# Side-chain choices for a minibinder against a DUF6942 protein

The target is a DUF6942 family protein from Aliamphritea, possibly a single domain of it: MNERLSSLGNPHAEIRLYLPTPPALENGWQGYDDTVRQNGNHWRKILIILSKIVAQTDDWRYHRDNRLLESEAIDFSNQLNSRAALHLVAGKASWERLGLVRADQSPADAGFTALDDSTVLWRRDNLILTPYPDYRQFPNRQIDCLRSALGNDLR

The starting design is a 75-residue helical minibinder: LEEELKKLTLSELGRYKFAMLKLRFASRTAEREPTKKNIEKVISVAEDQRKTADPVTKKMIDIFLKKLRKKLKEV

Predicted complex (target, then binder):
């Protein structure tokens, strides 16, 4: 029984999002619409939030529909992939699974610096700790904060 | 400069990789539409990142800036 999916998307991706549980995919990754069809609103929110973070323009819907996972990956394994330039580790369960923050430890005590006043986003080197990707935990304001931290919003 | 990257700790390498990712993100508009304004925006991002960069990252940013400034003169 070694059929568990360890990652989706580009194996050489510069941006990797770490989540605990893979989606159901009958024929592997076939894009946003197919994934939502098989998994519903839970995965719709994950993929939209990821698209909003990494889209190169204001048109995150174009990225979602046409470019998603071409230059990024979603990783369900227990190890950071050292090839990545940025690790987005989403949700406390994944922070703990990857050994980044213990259950009895704050991100600050683990050497992370807050990226935002509400202390929702934390950075250490090329690791960013985020909330789990749903809008209750990860509202648009914090998504925009993360985009700015990536240099995705030139002024 | 490749040999200097091999000597970096994991922490230093991570910071370097993230800095270069930010520069690539900032560069994409200027690559699609290489106007003076767009190239100047990329230079501004690179200069800002340079302020707090480790020595190896500064060297790489300086190489990047040299190329951008040359391209700016040609536009």
């Amino acid at each position: 029984m070694n059929e568990r999916l360890s990652s989706l998307g580009n194996p050489h991706a510069e941006i990797r999002l770490y989540l605990p549980t893979p989606p159901a995919l009958e024929n592997g990754w076939q894009g946003y619409d197919d994934t939502v069809r098989q998994n519903g609103n839970h995965w719709r929110k994950i993929l939209i939030i990821l698209s909003k973070i990494v889209a190169q323009t204001d048109d995150w819907r174009y990225h979602r529909d046409n470019r998603l996972l071409e230059s990024e990956a979603i990783d369900f394994s227990n190890q950071l992939n050292s090839r990545a330039a940025l690790h987005l580790v989403a949700g406390k369960a994944s922070w703990e699974r990857l050994g980044l923050v213990r259950a009895d430890q704050s991100p600050a005590d683990a050497g992370f610096t807050a990226l935002d006043d509400s202390t929702v986003l934390w950075r250490r080197d090329n690791l960013i700790l985020t909330p789990y990707p749903d809008y209750r935990q990860f509202p648009n304001r914090q998504i925009d904060c993360l985009r700015s931290a990536l240099g995705n919003d030139l002024r | 400069l490749e040999e200097e990257l091999k000597k970096l700790t994991l922490s230093e390498l991570g910071r370097y990789k993230f800095a270069m990712l930010k520069l690539r993100f900032a560069s994409r508009t200027a690559e699609r539409e290489p106007t003076k304004k767009n190239i100047e925006k990329v230079i501004s991002v690179a200069e800002d990142q340079r302020k707090t960069a480790d020595p190896v990252t500064k060297k790489m940013i300086d190489i990047f800036l040299k190329k951008l400034r040359k391209k700016l003169k040609e536009v």

The site combines nonpolar side chains (target Ile15, Ala85, Leu86 and Leu150) with polar neighbors (target Glu14, Gln56 and Asp125) and a loop from target Gly151 to Arg155. The binder meets it mainly with helix 2, while helix 3 reaches target Leu154.

Every structure here, and every gain, loss or tie, is computed rather than measured. Each candidate makes one or more substitutions in the running best binder and is compared with it.

## The middle of helix 2 and the surrounding positions

Candidate 1 changes Phe25 to Arg and ranks higher than the starting design. The phenyl ring lies against target Ile15, Leu150 and Asn152. Arginine instead hydrogen-bonds to target Val54's backbone and to Asn152, and meets Gln56 through packing and a backbone hydrogen bond. Binder Arg28 also trades its packing on target Gln56 for a salt bridge with Glu14. A long, flexible hydrogen-bond donor probably makes better use of this partly polar spot than a ring does. Arg25 enters the running best.

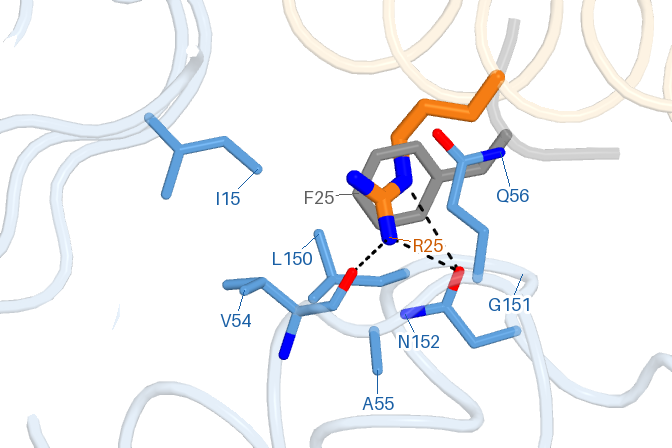
Phe25 to Arg near target Val54, Gln56 and Asn152, with the old side chain gray, the new one orange and target residues blue. Each close-up shows one of several predicted models, with close polar atoms joined by dashes; the text follows the consensus of the predictions, so the two can differ.

Candidate 2, Glu74 to Lys, is predicted to be neutral. Neither side chain at this helix 4 position makes steady contact with the target, which may be why reversing the charge matters so little. Binder Lys22 loses its packing on target Leu150 without apparent cost. Glu74 stays.

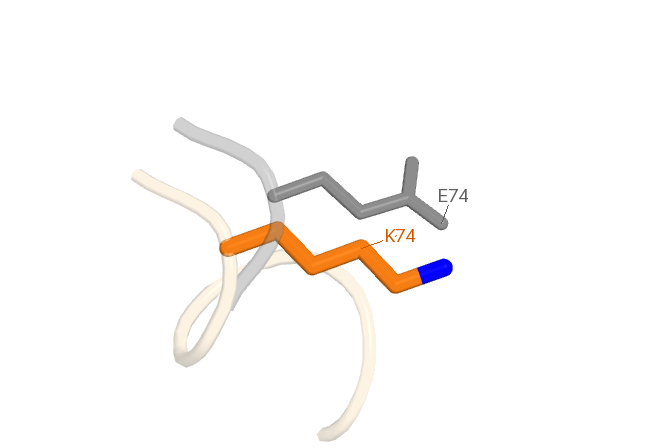
Glu74 to Lys, with no target residue close enough to draw.

Candidate 3 combines Arg15 to Gln, Lys17 to Met and Lys41 to Glu, and scores below the running best. Gln15 replaces a salt bridge to target Asp125 with a hydrogen bond. Met17 packs against target Arg83 and Ala85, but lacks the amino group with which lysine bonds to target Ser82's backbone. On helix 3, Glu41 only grazes target Leu154, where lysine rests against it. Any of these could contribute, and none is kept.

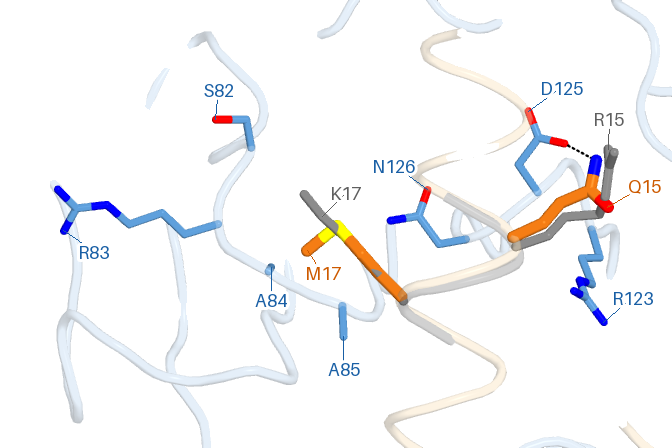
Lys17 to Met and Arg15 to Gln, with target Ser82, Arg83, Ala85 and Asp125.

## Binder positions 21 and 25

In candidate 4, Leu21 to Asn, Arg25 to Glu and Arg28 to Gln together are predicted to impair binding severely. No reliable bound arrangement emerges, so only the old contacts can guide us. Leu21 fits among target Glu14, Ile15, Ala85 and Leu86, a largely nonpolar patch. Glu25 cannot donate arginine's hydrogen bonds, and Gln28 cannot form a salt bridge with target Glu14. All are plausible costs, but this candidate cannot separate them.

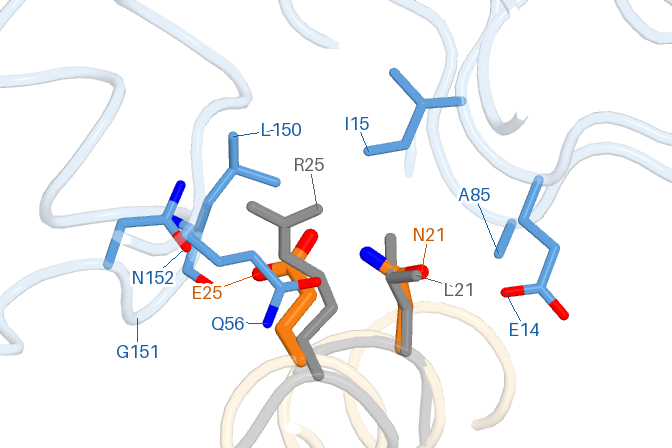
Arg25 to Glu and Leu21 to Asn, laid onto the earlier design's pose near target Glu14, Ile15, Gln56 and Asn152.

Candidate 5 changes Arg25 to Tyr, and the predicted effect is negative. Tyrosine packs against target Ile15, Gln56, Leu150 and Asn152 and still hydrogen-bonds to Val54's backbone, but the hydrogen bonds to Gln56 and Asn152 disappear. So do binder Arg28's salt bridge and binder Lys41's contact with target Leu154. A ring with a hydroxyl seems unable to replace arginine's broader polar network, and Arg25 remains.

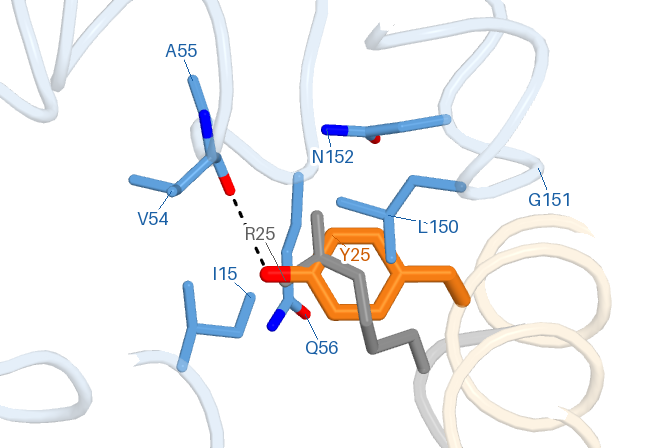
Arg25 to Tyr, with target Ile15, Val54, Gln56, Leu150 and Asn152.

Leu21 to Arg, alone in candidate 6, ranks far lower. The model can no longer place the binder with confidence. Leucine covers target Ile15, Ala85 and Leu86, and putting a large charged group there would probably cost both fit and hydration. Even the nearby acid, target Glu14, does not appear to compensate.

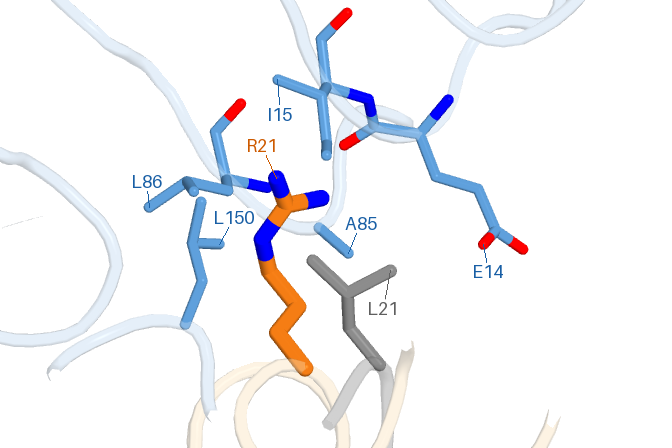
Leu21 to Arg, laid onto the earlier design's pose among target Glu14, Ile15, Ala85, Leu86 and Leu150.

Candidate 7 makes Ser11 to Lys, Leu21 to His and Lys41 to Asn, and is predicted to be strongly deleterious. Again there is no dependable model of the complex. The substitutions remove the serine that hydrogen-bonds to target Asp125 and the lysine that lies on target Leu154. Given candidate 6, the polar ring at position 21 is a natural suspect, though its effect is not isolated.

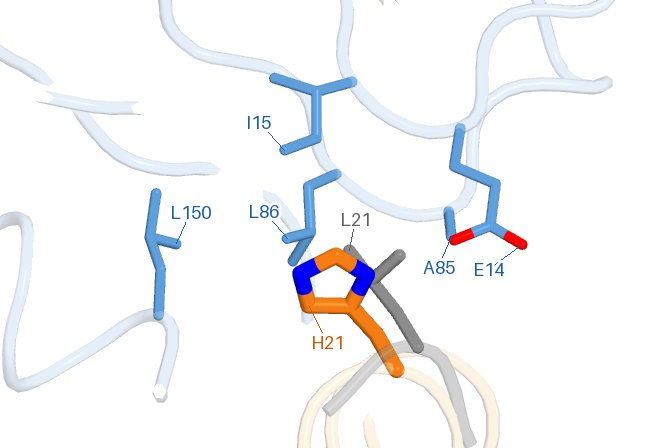
Leu21 to His, with target Glu14, Ile15, Ala85, Leu86 and Leu150.

With Arg25 to Trp, candidate 8 scores below the running best. The indole packs on the same target residues as tyrosine but makes none of arginine's hydrogen bonds, and binder Phe18 and Lys41 lose packing on target Ile128 and Leu154, respectively. Phe, Tyr and Trp all trail Arg, suggesting that polar reach matters more here than aromatic surface.

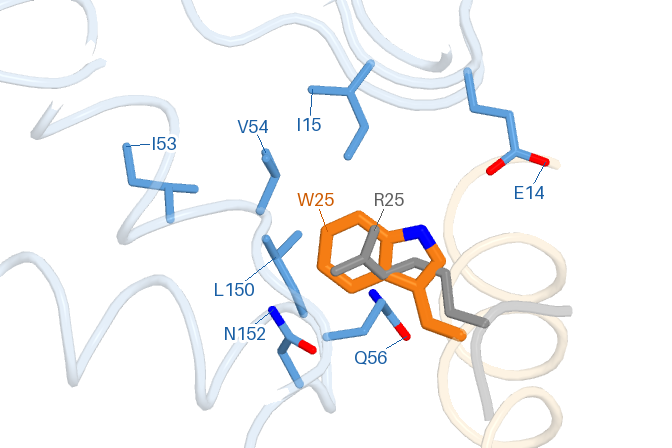
Arg25 to Trp, with target Ile15, Val54, Gln56, Leu150 and Asn152.

## The target's Leu154 loop and Asp125

Candidate 9 brings together Leu1 to Asn, Ala26 to Leu and Thr29 to Gln, and is predicted to improve binding. Position 1 has no steady target contact before or after. Ala26 has none in the running best either, whereas the longer Leu26 reaches target Gly151 and Leu154. Thr29 only packs on target Leu154, while Gln29 packs on Asn152 and Leu154 and hydrogen-bonds to the backbone of Gly151 and Leu154.

Nearby, binder Lys22 gains packing on target Ala149 and Gly151 and no longer sits close to the like-charged target Arg123. Binder Arg25 gains a hydrogen bond to target Leu150's backbone but loses its backbone bond with Gln56, and binder Arg28 loses its salt bridge. A closer fit to the loop is the likely benefit, although no substitution can be credited individually. All three join the running best.

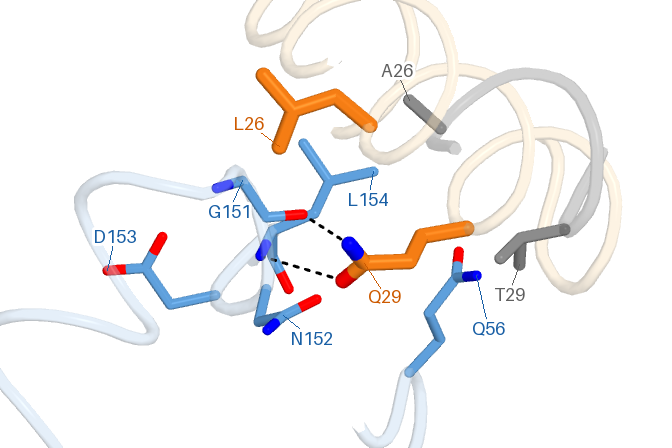
Thr29 to Gln and Ala26 to Leu beside target Gly151, Asn152 and Leu154.

Candidate 10 takes Arg15 to Gln by itself and ranks about level. Glutamine still packs against target Asp125, with a hydrogen bond in place of the salt bridge, so the charge appears dispensable. This points toward Met17 or Glu41 as the trouble in candidate 3, though the background has since changed. Arg15 is retained.

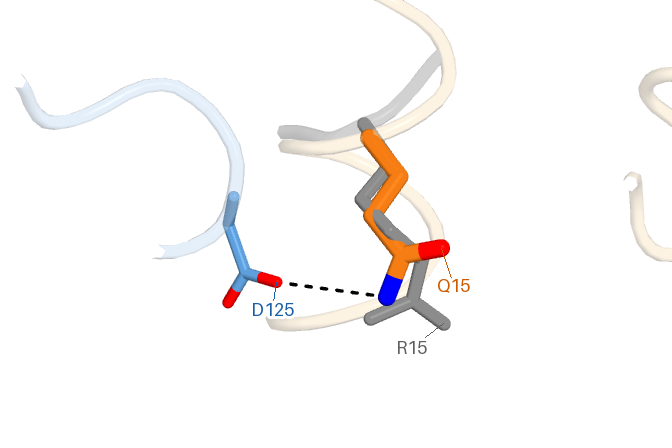
Arg15 to Gln beside target Asp125.

## Helix 2 from position 14 to 22, and helices 3 and 4

For candidate 11, with Gly14 to Ala, Leu21 to Met and Lys22 to Val, the predicted effect is negligible. Alanine's methyl group turns a glancing contact with target Asn126 into packing. Met21 keeps leucine's partners and adds target Leu150, while the shorter Val22 retains Leu150 but loses Ala149 and Gly151. Gains and losses could cancel, but methionine's acceptability fits a need for nonpolar character at position 21. The running best is unchanged.

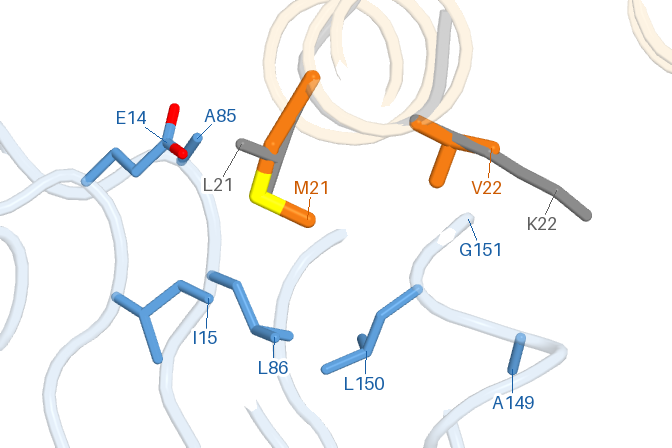
Leu21 to Met and Lys22 to Val, with target Ile15, Ala85, Leu86, Ala149 and Leu150.

Candidate 12 carries Lys22 to Gln, Asn38 to Lys and Lys67 to Tyr, and scores on a par with the running best. Gln22 keeps lysine's packing on target Leu150 and hydrogen-bonds to Ala149's backbone. Lys38 rests on target Leu154 as asparagine does, and position 67 has no steady contact either way. Position 22 seems to accept varied chemistry, but these substitutions are not carried forward.

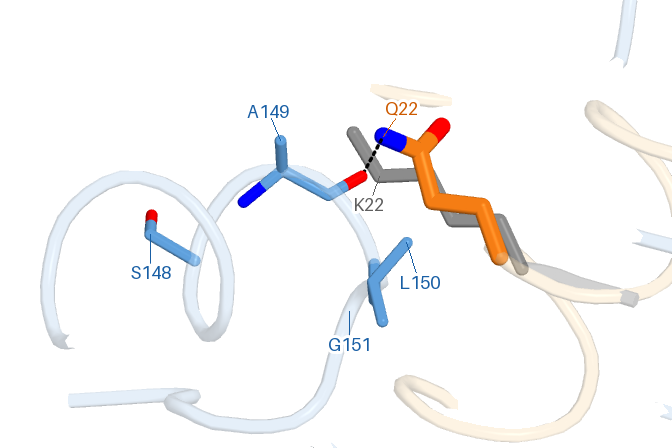
Lys22 to Gln beside target Ser148, Ala149, Leu150 and Gly151.

Phe18 to Tyr, Leu21 to Lys and Arg25 to Tyr make up candidate 13, which ranks far lower. It yields no trustworthy binding pose. Phe18 normally packs against target Leu86, Arg123 and Asn126, and the cost of adding a hydroxyl cannot be read here. The other substitutions repeat earlier liabilities: a charge on the nonpolar patch and a ring replacing Arg25.

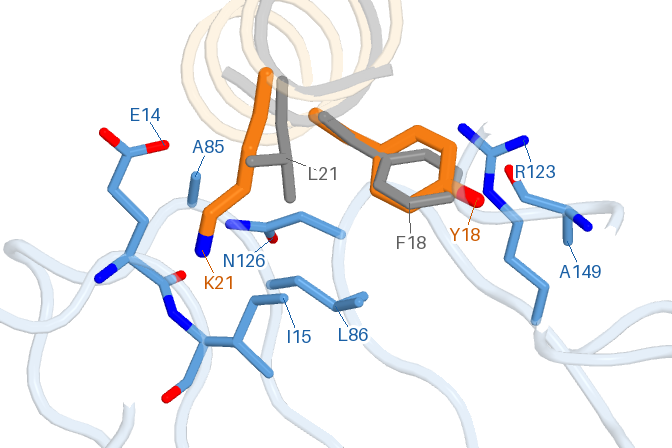
Phe18 to Tyr and Leu21 to Lys, laid onto the earlier design's pose near target Ile15, Leu86, Arg123 and Asn126.

Candidate 14 changes binder Thr57 to Ser and is predicted to leave binding about the same. This removes a methyl group from a helix 4 position with no steady target contact. Binder Phe18 picks up target Ala149 and binder Val42 loses target Leu154, with no evident net effect. Threonine stays.

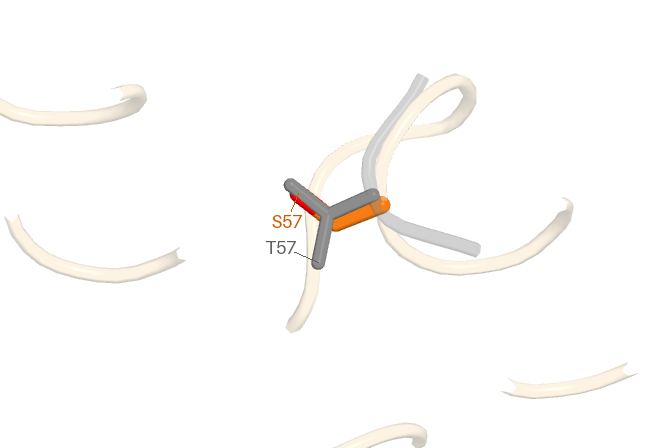
Binder Thr57 to Ser, with no target residue near enough to show.

Candidate 15 combines Lys17 to Asn, Phe18 to Tyr and Lys22 to Arg, and scores far below the running best. Asn17 preserves the hydrogen bond to target Ser82's backbone. Tyr18 keeps the ring's packing and adds a hydrogen bond to target Asp153. Arg22 leaves target Ala149 to Gly151 for Asn152, Asp153 and Arg155.

The binder shifts, however: its Arg24 loses the salt bridge to target Glu14, which binder Arg28 takes up, and its Arg25 loses hydrogen bonds to target Leu150 and Asn152. The new contacts may come at the expense of a better overall fit, but which substitution drives this is unresolved.

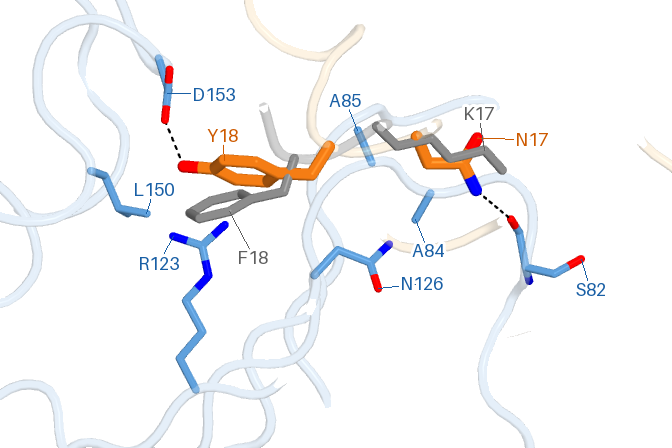
Phe18 to Tyr and Lys17 to Asn, with target Ser82, Leu86, Arg123, Asn126 and Asp153.

Candidate 16 tries Glu74 to Lys on the current running best, and it ranks neither higher nor lower. The position still has no steady target contact. Binder Gln29 loses its hydrogen bond to target Leu154's backbone without a clear penalty, and Glu74 is kept.

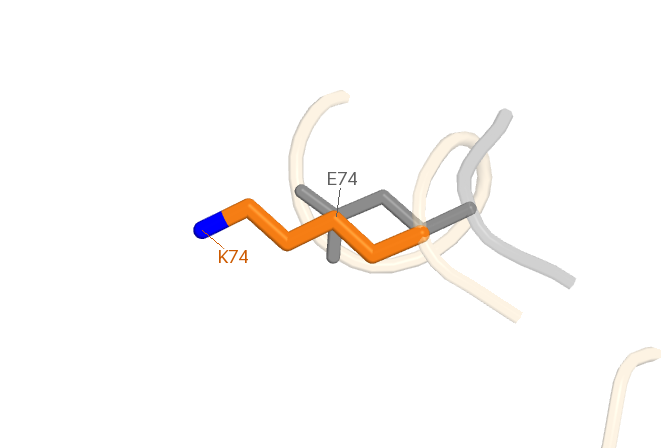
Glu74 to Lys, with no target residue within drawing range.

## The whole interface

The overall best is candidate 9, which carries Leu1 to Asn, Phe25 to Arg, Ala26 to Leu and Thr29 to Gln. It ranks far higher than the start and has a confidently predicted interface.

Its sequence is: NEEELKKLTLSELGRYKFAMLKLRRLSRQAEREPTKKNIEKVISVAEDQRKTADPVTKKMIDIFLKKLRKKLKEV

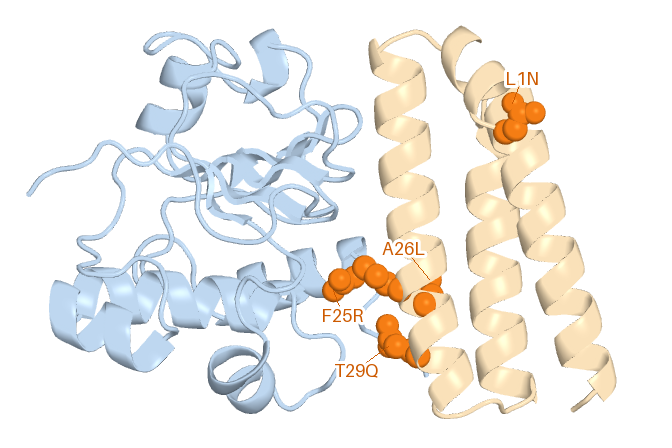
The final complex, with the target pale blue, the binder pale orange and side chains that differ from the start as orange spheres.

The predictions favor a nonpolar center on helix 2: Leu, or possibly Met, at binder position 21 against target Ile15, Ala85 and Leu86, with Phe18 alongside. At position 25 they favor arginine, which reaches the backbone of target Val54 and Leu150 as well as Asn152. Binder Leu26 and Gln29 are favored as part of a group, supplying packing and backbone hydrogen bonds along the target loop, where binder Asn38, Lys41 and Val42 also surround Leu154.

Around this center, the modelled interface uses binder Lys17 at target Ser82, Arg24 at target Glu14, and Arg28 and Arg32 at target Gln56. Binder position 15 accepts Arg or Gln opposite target Asp125, and the tested helix 4 positions appear to matter little.

The predictions argue against polar or charged side chains at binder position 21, aromatic rings at 25, and added contacts that come with a shift in the pose. Tyr18 also deserves caution, although it appears only alongside other substitutions.